The target is the DUF4258 domain-containing protein from Methylobacterium.

Target sequence: MPRYIFDVHDDGPVEWGDDGVECADRDEIERRVHTLIVAAQQRQVARGSLEALTTIYVHHESNGIVLVASVRPGEDVQFGWTPGSGGE

Starting binder, a 92-residue minibinder: SNSLFGLSREELREQTQTFYRSVEEYLEENEDSEDEEEIKEAAIIAYAKLLYKLEGRSEDAVEDILEAYKNNPSVFERLQNIFDFYIEQALQ

Structure prediction before any mutation:
Amino acid sequence: MPRYIFDVHDDGPVEWGDDGVECADRDEIERRVHTLIVAAQQRQVARGSLEALTTIYVHHESNGIVLVASVRPGEDVQFGWTPGSGGE
Amino acid sequence: SNSLFGLSREELREQTQTFYRSVEEYLEENEDSEDEEEIKEAAIIAYAKLLYKLEGRSEDAVEDILEAYKNNPSVFERLQNIFDFYIEQALQ
Repeated sequence: MPRYIFDVHDDGPVEWGDDGVECADRDEIERRVHTLIVAAQQRQVARGSLEALTTIYVHHESNGIVLVASVRPGEDVQFGWTPGSGGE
Repeated sequence: SNSLFGLSREELREQTQTFYRSVEEYLEENEDSEDEEEIKEAAIIAYAKLLYKLEGRSEDAVEDILEAYKNNPSVFERLQNIFDFYIEQALQ
């Protein structure tokens, strides 16, 4: 099962993924992205940051970036899948 | 025209490619150098500065990325992946 690293960028320190996470498909990757966004936005609120762009870079263990997801508070997440990254 | 980070799509592609290529050439020319770690740190700083310019935020956070690299060398490869992605997007 492929492993992915999820790095979270916003206006604070980058939250670097330490270990790969096994994800079977796009839906699992997107669910994890949503979880990480919630956590990032909670950290943003705690430090008084209310308008930050949150960007999540999803790295395949061997093939580089497969997804860039971005969101501002109160907006829908924008998912930018790389061409051919969405396998079966 | 649409611009990202105050640059046109063409300007973004040119700046990203030039910066990335210069860093890669420097690392290749100094691959066997005793100063390899200093070269990688300089490249991390350059990547971080360009990344924050692309994200529209202050360069003040560059130190966070350099410290992350010192604690986890795979940070270098993650930054390379991000720039490869932006270069690929700029070529589309």

Nothing here was tested at the bench; the structures and every effect on binding are a model's predictions.

## Mutant 1

If you made isoleucine 65 to tryptophan, alanine 68 to tryptophan and arginine 78 to leucine in this binder, binding to the target was predicted to go down, and by a lot. The starting design stayed the running best. In it, Ile65 and Ala68 on helix 3 packed against the target's Trp16, while Arg78 on helix 4 lay against the target's Asp7, Trp16 and His59 and formed a salt bridge with Asp7. The model could not place the mutant reliably, so its new contacts can't be read. One likely factor is that leucine has no charge to pair with Asp7, though the two bulky tryptophans may have done harm too.

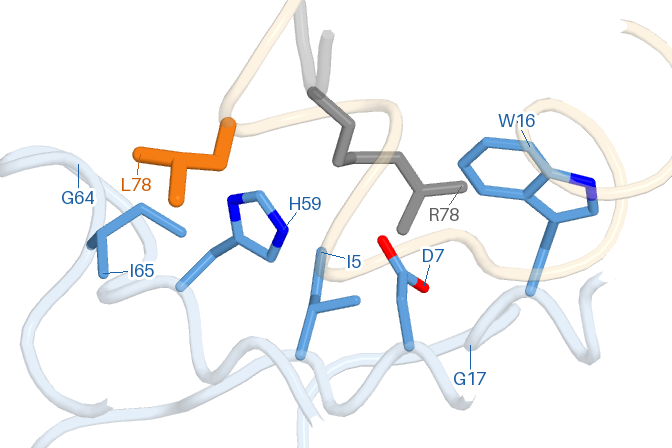
Arginine 78 to leucine, with the old side chain in gray, the new one in orange and target residues including Asp7, Trp16 and His59 in blue; the mutant is laid onto the earlier design's pose. In every panel, a dashed line is a polar contact in that particular model; the description keeps to bonds found in a majority of the models.

## Mutant 2

Binding was evaluated for leucine 4 to phenylalanine, phenylalanine 5 to serine, valine 75 to isoleucine and phenylalanine 85 to tryptophan, which together were predicted to help it. All four were carried forward. On helix 4, Phe85 had packed on the target's Ile65, Val68 and Thr82; Trp85 kept the first two and made a hydrogen bond to Thr82. Residue 75 still packed on the target's Trp16. Residues 4 and 5, in the opening loop, had no lasting contact before or after. The new hydrogen bond probably contributed, since tryptophan can form one through its side chain and phenylalanine cannot, but the edits were not separated.

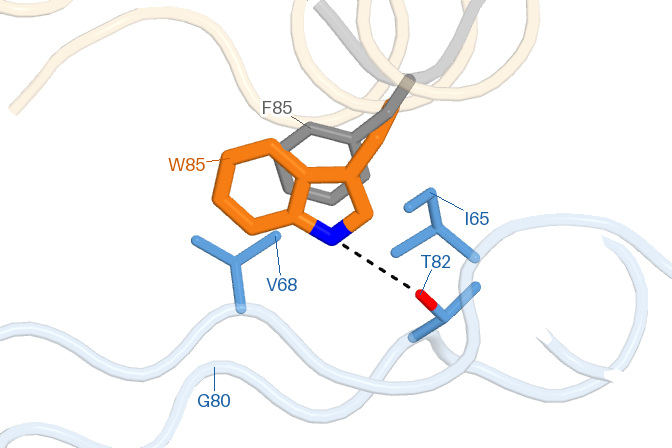
Phenylalanine 85 to tryptophan, shown with the target's Ile65, Val68, Gly80 and Thr82.

## Mutant 3

Against the running best, glutamate 36 to aspartate, lysine 49 to arginine, leucine 51 to valine and glutamate 55 to leucine likely lost on binding, by a wide predicted margin. The running best was unchanged. All four sit on helix 2, but residues 36 and 49 touched nothing on the target in either version. Glu55 had hydrogen-bonded to the target's His9 and Tyr57; Leu55 only grazed Tyr57. Leu51 had brushed the same two residues, and Val51 lost even that. Leucine's nonpolar side chain can't replace glutamate's hydrogen bonds, which may explain part of the drop.

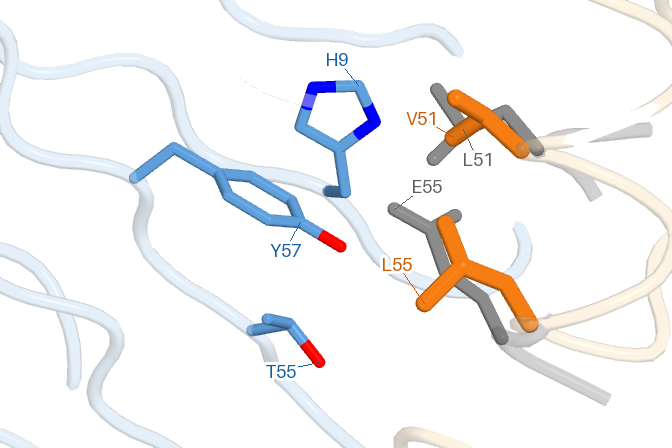
Glutamate 55 to leucine and leucine 51 to valine, shown with the target's His9, Thr55 and Tyr57.

## Mutant 4

If you made isoleucine 75 to valine, arginine 78 to leucine, tryptophan 85 to phenylalanine and tyrosine 86 to valine in this binder, binding to the target was predicted to go down steeply. None was kept. All four lie on helix 4, where Ile75 packed on the target's Trp16, Arg78 paired with Asp7, Trp85 hydrogen-bonded to Thr82 and Tyr86 hydrogen-bonded to Tyr57. No trustworthy pose came back for the mutant. The edits removed a charge and two side chains able to hydrogen-bond, a plausible cause, but one that can't be pinned on a single position.

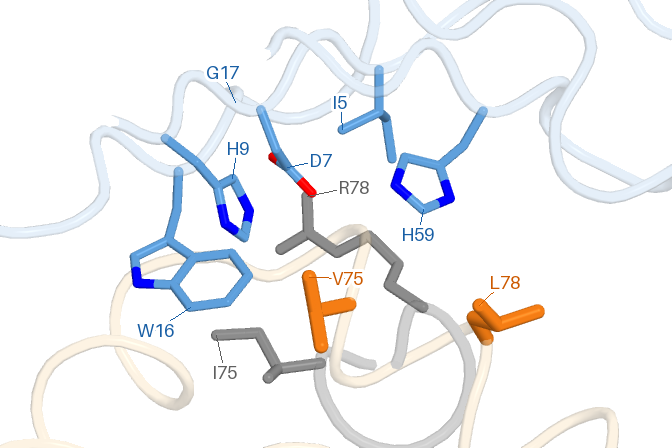
Arginine 78 to leucine and isoleucine 75 to valine, laid onto the earlier pose beside target residues including Asp7, Trp16 and His59.

## Mutant 5

Binding was evaluated for glutamate 55 to glutamine, isoleucine 75 to methionine and arginine 78 to leucine, which together were predicted to hurt it badly. The running best stood. It had Glu55 hydrogen-bonded to the target's His9 and Tyr57, Ile75 against Trp16, and Arg78 against Ile5, Asp7 and His59. The mutant's placement was too uncertain to show what replaced these. Losing the positive charge opposite Asp7 is again a reasonable suspect, though not an isolated one.

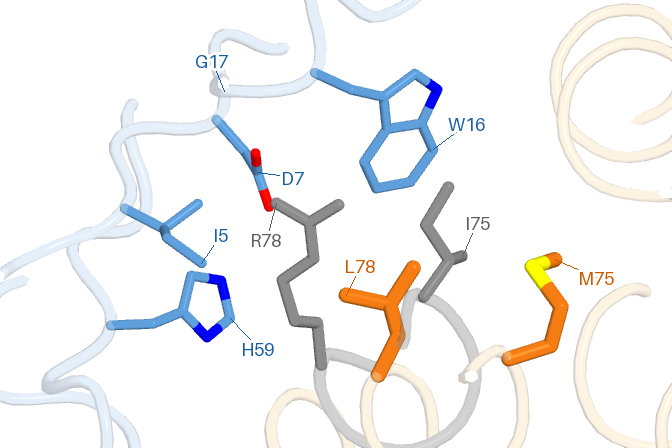
Arginine 78 to leucine and isoleucine 75 to methionine, laid onto the earlier pose beside target residues including Asp7, Trp16 and His59.

## Mutant 6

Against the running best, glutamate 55 to asparagine, isoleucine 65 to valine and isoleucine 82 to tyrosine likely lost on binding, with a large predicted drop. The running best did not change. Ile65 had packed on the target's Trp16, and Ile82, on helix 4, on the target's Tyr57 and His59. With no dependable pose for the mutant, the contacts can't say which edit mattered. Tyrosine is much bulkier than isoleucine, so crowding at position 82 is one possibility.

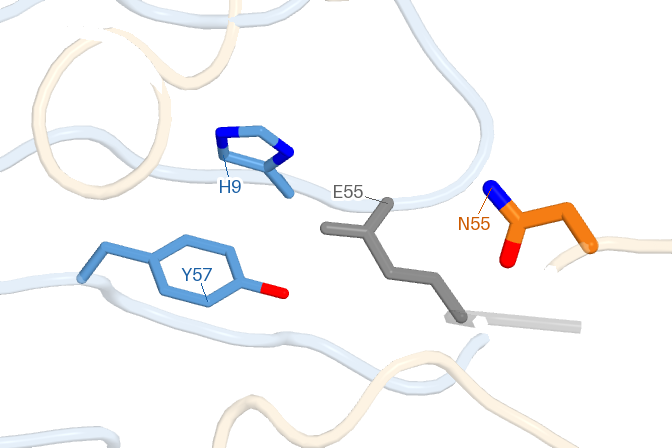
Glutamate 55 to asparagine, laid onto the earlier pose beside the target's His9 and Tyr57.

## Mutant 7

If you made arginine 57 to tyrosine, arginine 78 to lysine and glutamine 89 to methionine in this binder, binding to the target was predicted to go down by a large amount. No edit was kept. Arg57, in a loop, had hydrogen-bonded to the backbone of the target's Asp10 and Gly12. The new tyrosine instead packed on the target's His9 and Thr55 and hydrogen-bonded to its Tyr57. The binder shifted, and Glu55 lost its contacts with His9 and Tyr57. Lys78 kept the salt bridge with Asp7 but not the packing on Ile5, and Met89 packed on the target's Pro83. The newcomer at position 57 may have displaced Glu55, since both used the same patch.

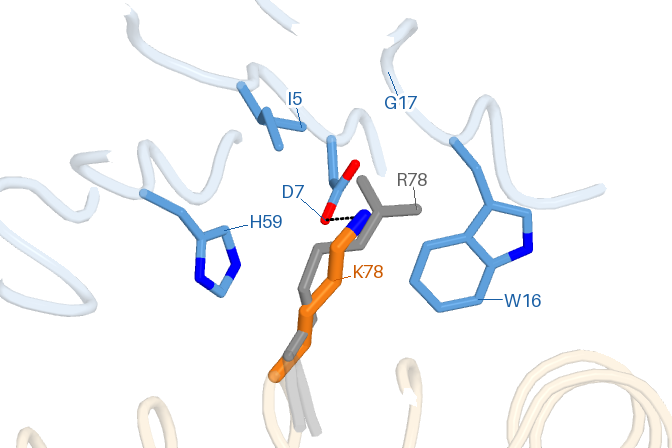
Arginine 78 to lysine, shown with target residues including Ile5, Asp7 and His59.

## Mutant 8

Binding was evaluated for asparagine 30 to tyrosine, glutamate 55 to leucine and alanine 61 to arginine, which together were predicted to help it. All three joined the running best. Leu55 gave up Glu55's hydrogen bonds but packed on the target's His9 and Thr55. Tyr30 and Arg61 made no lasting contact, and Arg57 lost its packing on Asp10. Nonpolar packing may have made up for the lost hydrogen bonds. The same leucine only grazed the target in mutant 3, alongside valine 51, so its value seems to depend on its surroundings.

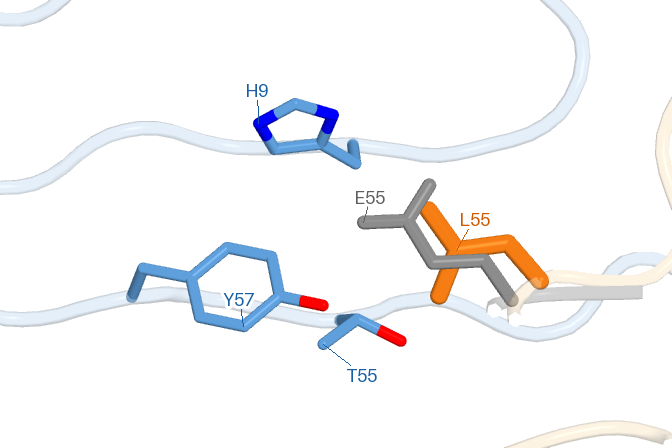
Glutamate 55 to leucine, shown with the target's His9, Thr55 and Tyr57.

## Mutant 9

Against the running best, asparagine 2 to tryptophan, arginine 78 to asparagine and isoleucine 82 to tryptophan likely lost on binding, and the predicted loss was large. The running best held. Asn2 had touched nothing on the target, whereas Arg78 bridged to Asp7 and Ile82 packed on the target's Tyr57, His59 and Ile65. The mutant's pose was not reliable enough to read. Asparagine is polar but uncharged, so it could not keep the salt bridge, which may account for some of the loss.

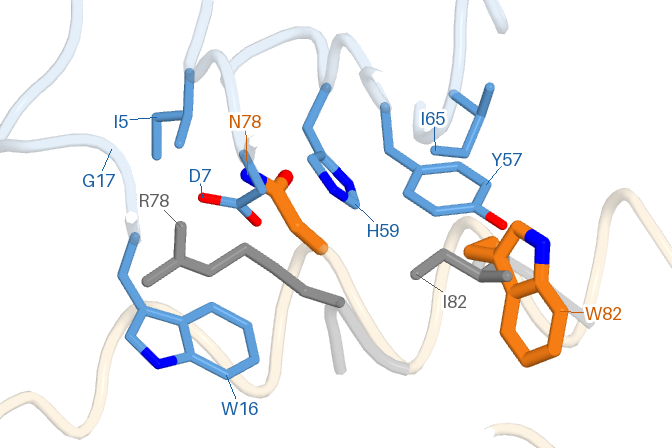
Arginine 78 to asparagine and isoleucine 82 to tryptophan, laid onto the earlier pose beside target residues including Asp7, Tyr57 and His59.

## Mutant 10

If you made leucine 55 to isoleucine, isoleucine 75 to valine and arginine 78 to alanine in this binder, binding to the target was predicted to go down heavily. Nothing was carried forward. Leu55 had packed on the target's His9 and Thr55, Ile75 on Trp16, and Arg78 on Ile5, Asp7 and His59. The model again gave no pose worth interpreting. Alanine removes both the charge and most of the bulk at position 78, a likely contributor beside two milder edits.

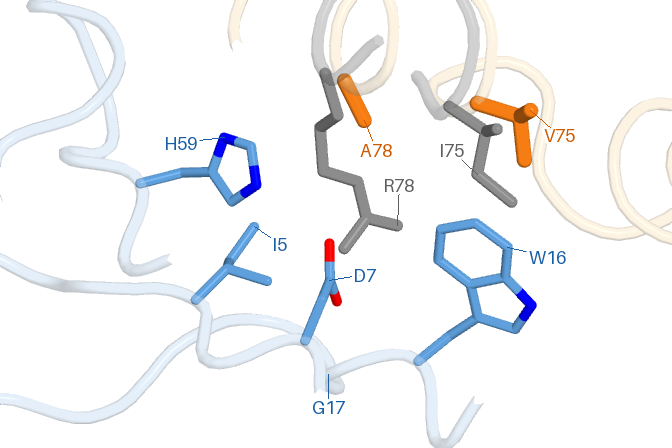
Arginine 78 to alanine and isoleucine 75 to valine, laid onto the earlier pose beside target residues including Asp7, Trp16 and His59.

## Mutant 11

Binding was evaluated for phenylalanine 4 to isoleucine, valine 23 to isoleucine, tryptophan 85 to phenylalanine and glutamate 88 to arginine, which together were predicted to hurt it badly. The running best remained. By now Phe4 packed on the target's Val68, Gln78 and Gly80; Ile4 kept only Val68. Phe85 lost the hydrogen bond to Thr82 and the packing on Gly80. Residues 23 and 88 made no lasting contact either way. Both contact edits removed aromatic surface, which probably weakened this edge.

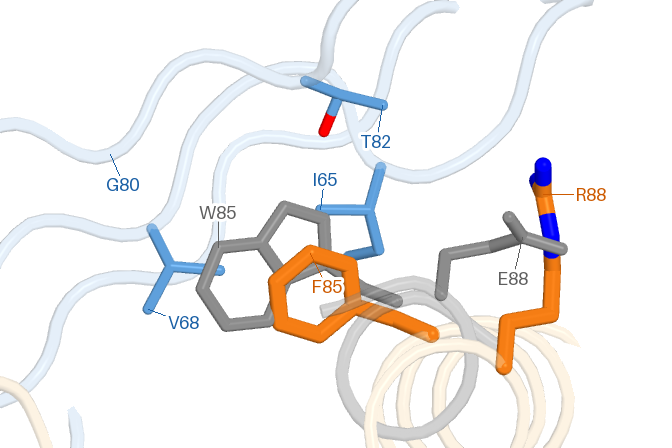
Tryptophan 85 to phenylalanine and glutamate 88 to arginine, shown with the target's Ile65, Val68, Gly80 and Thr82.

## Mutant 12

Against the running best, phenylalanine 4 to tyrosine, alanine 68 to methionine and asparagine 81 to leucine likely lost on binding, by a large predicted margin. All three were dropped. Phe4 had packed on the target's Val68, Gln78 and Gly80, Ala68 on Trp16, and Asn81, on helix 4, on Gly64. The mutant could not be placed with confidence. Methionine is far larger than alanine and may not have fitted against Trp16, but the other edits could equally be to blame.

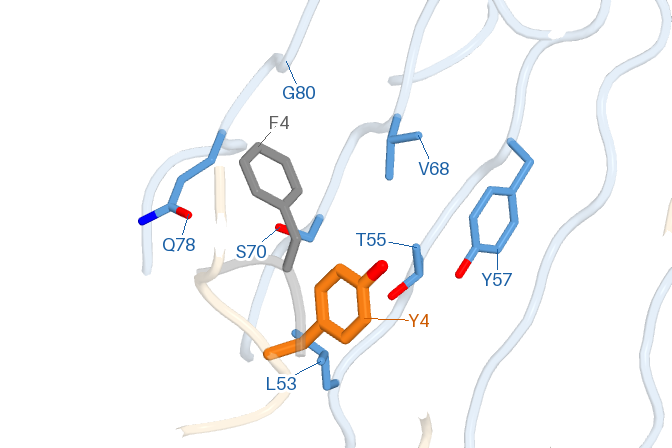
Phenylalanine 4 to tyrosine, shown with target residues including Val68, Gln78 and Gly80.

## Mutant 13

If you made serine 3 to proline, glycine 6 to alanine and lysine 53 to arginine in this binder, binding to the target was predicted to go up. All three were carried forward. Ser3 had made no lasting contact; Pro3 packed on the target's Gln78, and its backbone hydrogen-bonded to Ser70. Ala6 lightly touched Leu53 and Arg72, and Phe4 added packing on Phe79. Arg53, on helix 2, stayed clear of the target. The extra contacts along the opening loop are the likeliest source of the gain, without showing which edit supplied it.

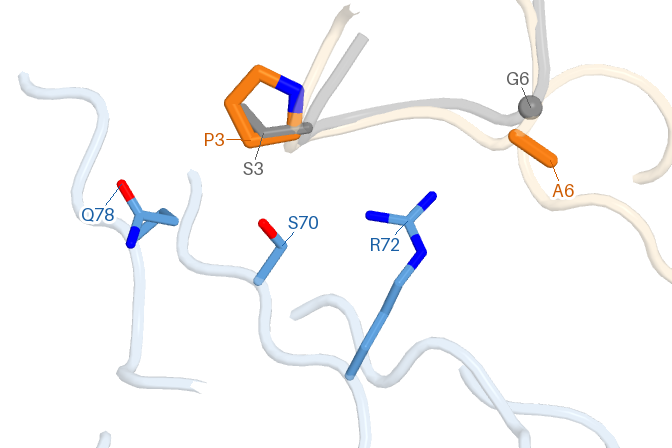
Serine 3 to proline and glycine 6 to alanine, shown with the target's Ser70, Arg72 and Gln78.

## Mutant 14

Binding was evaluated for serine 5 to glutamate, alanine 6 to methionine, asparagine 81 to glycine and isoleucine 82 to leucine, which together were predicted to hurt it severely. The running best was untouched. Ser5 and Ala6 had only light contact with the target's Leu53 and Arg72, while Asn81 packed on Gly64 and Ile65, and Ile82 on Tyr57 and Ile65. The mutant's pose was unclear. Glycine has no side chain to pack with, so position 81 may have mattered.

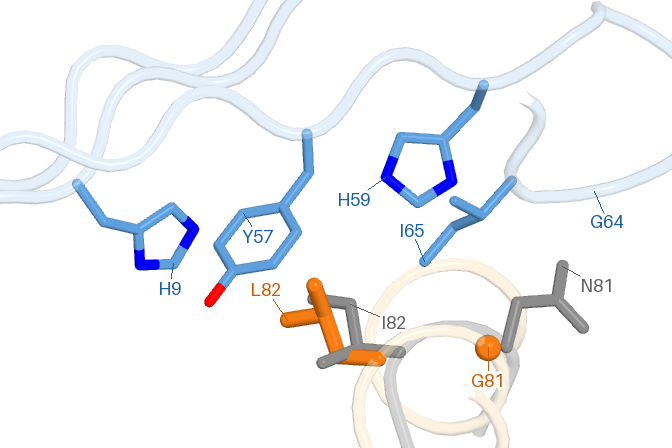
Isoleucine 82 to leucine and asparagine 81 to glycine, laid onto the earlier pose beside target residues including Tyr57, Gly64 and Ile65.

## Mutant 15

Against the running best, phenylalanine 4 to methionine, isoleucine 82 to phenylalanine and tyrosine 86 to asparagine likely lost on binding, with a large predicted drop. None was kept. The binder shifted: Met4 lost all of Phe4's packing, Pro3 lost its contacts with Ser70 and Gln78, and Leu55 came off His9. Phe82 packed on the target's His9 and Tyr57. Asn86 kept the hydrogen bond to Tyr57 but not the packing, perhaps because it lacks tyrosine's ring.

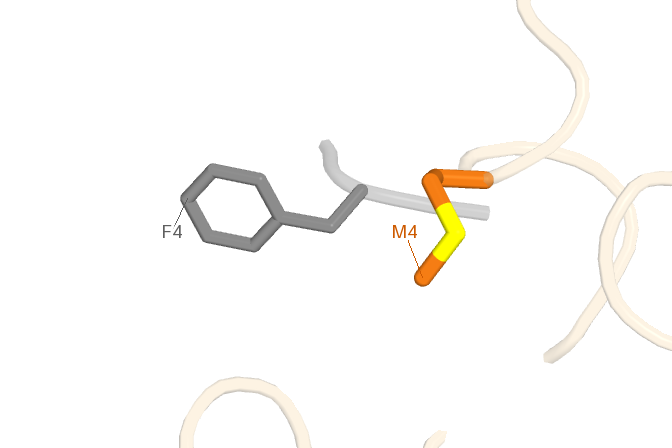
Phenylalanine 4 to methionine, with the old binder laid onto the new pose and no target residue near enough to be drawn.

## Mutant 16

If you made asparagine 2 to phenylalanine, alanine 6 to proline and leucine 55 to glutamine in this binder, binding to the target was predicted to stay put. The running best was kept as it was. Gln55 traded Leu55's packing on Thr55 for a hydrogen bond to His9, while still packing on His9. Pro6 touched Leu53 and Arg72 as lightly as Ala6 had, and residue 2 remained out of contact. Glutamine can both pack and hydrogen-bond, which may be why the exchange came out even.

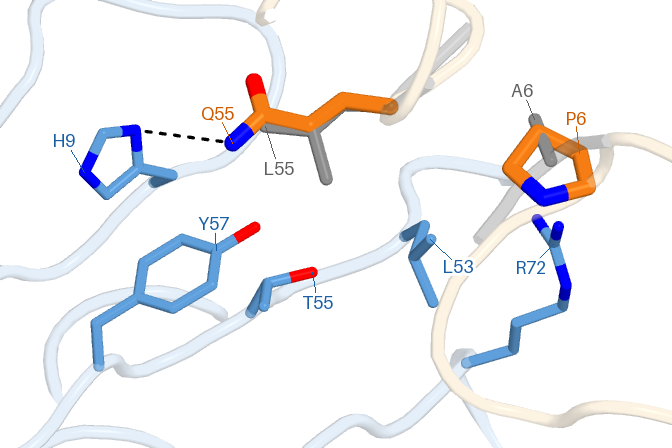
Leucine 55 to glutamine and alanine 6 to proline, shown with target residues including His9, Thr55 and Arg72.

## The final design

The overall best was mutant 13, built on the edits kept from mutants 2 and 8. It was predicted to bind far better than the starting design.

Final sequence: SNPFSALSREELREQTQTFYRSVEEYLEEYEDSEDEEEIKEAAIIAYAKLLYRLLGRSEDRVEDILEAYKNNPSIFERLQNIFDWYIEQALQ

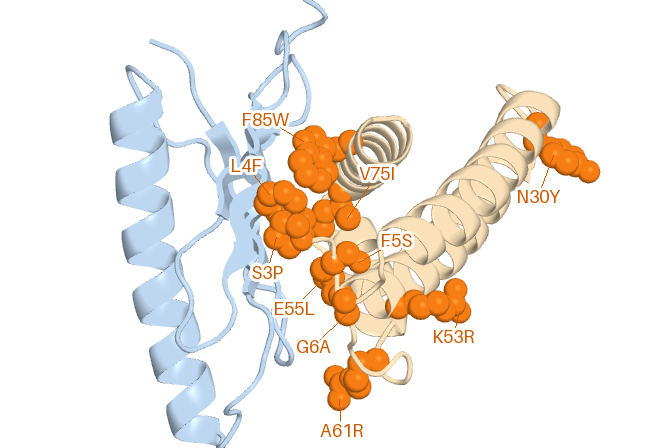
The whole final complex, with the target in pale blue, the binder in pale orange and the side chains that differ from the start as orange spheres.

## What this target wants from a binder

The predictions favored a positive charge facing the target's Asp7. Every replacement of Arg78 came with a large loss, even lysine, which kept the salt bridge, so arginine looks safest, though it was never changed alone.

Around the target's Trp16, they favored isoleucine at 65 and 75 and small alanine at 68. Larger side chains at 68 appeared only in losing mutants.

Aromatic side chains suited three places: phenylalanine at 4, tryptophan at 85, with its hydrogen bond to Thr82, and tyrosine at 86, which both packs on and hydrogen-bonds to Tyr57. Isoleucine at 82 and asparagine at 81 were also best left alone, as was Arg57, which holds the backbone of Asp10 and Gly12. Proline at 3 came in with a gain.

Position 55 was more forgiving: leucine and glutamine came out level in the last comparison, yet both had also appeared in losing mutants. Avoid stripping charge from 78, crowding 68 or trimming the aromatics, and remember that edits made together leave each one's share uncertain.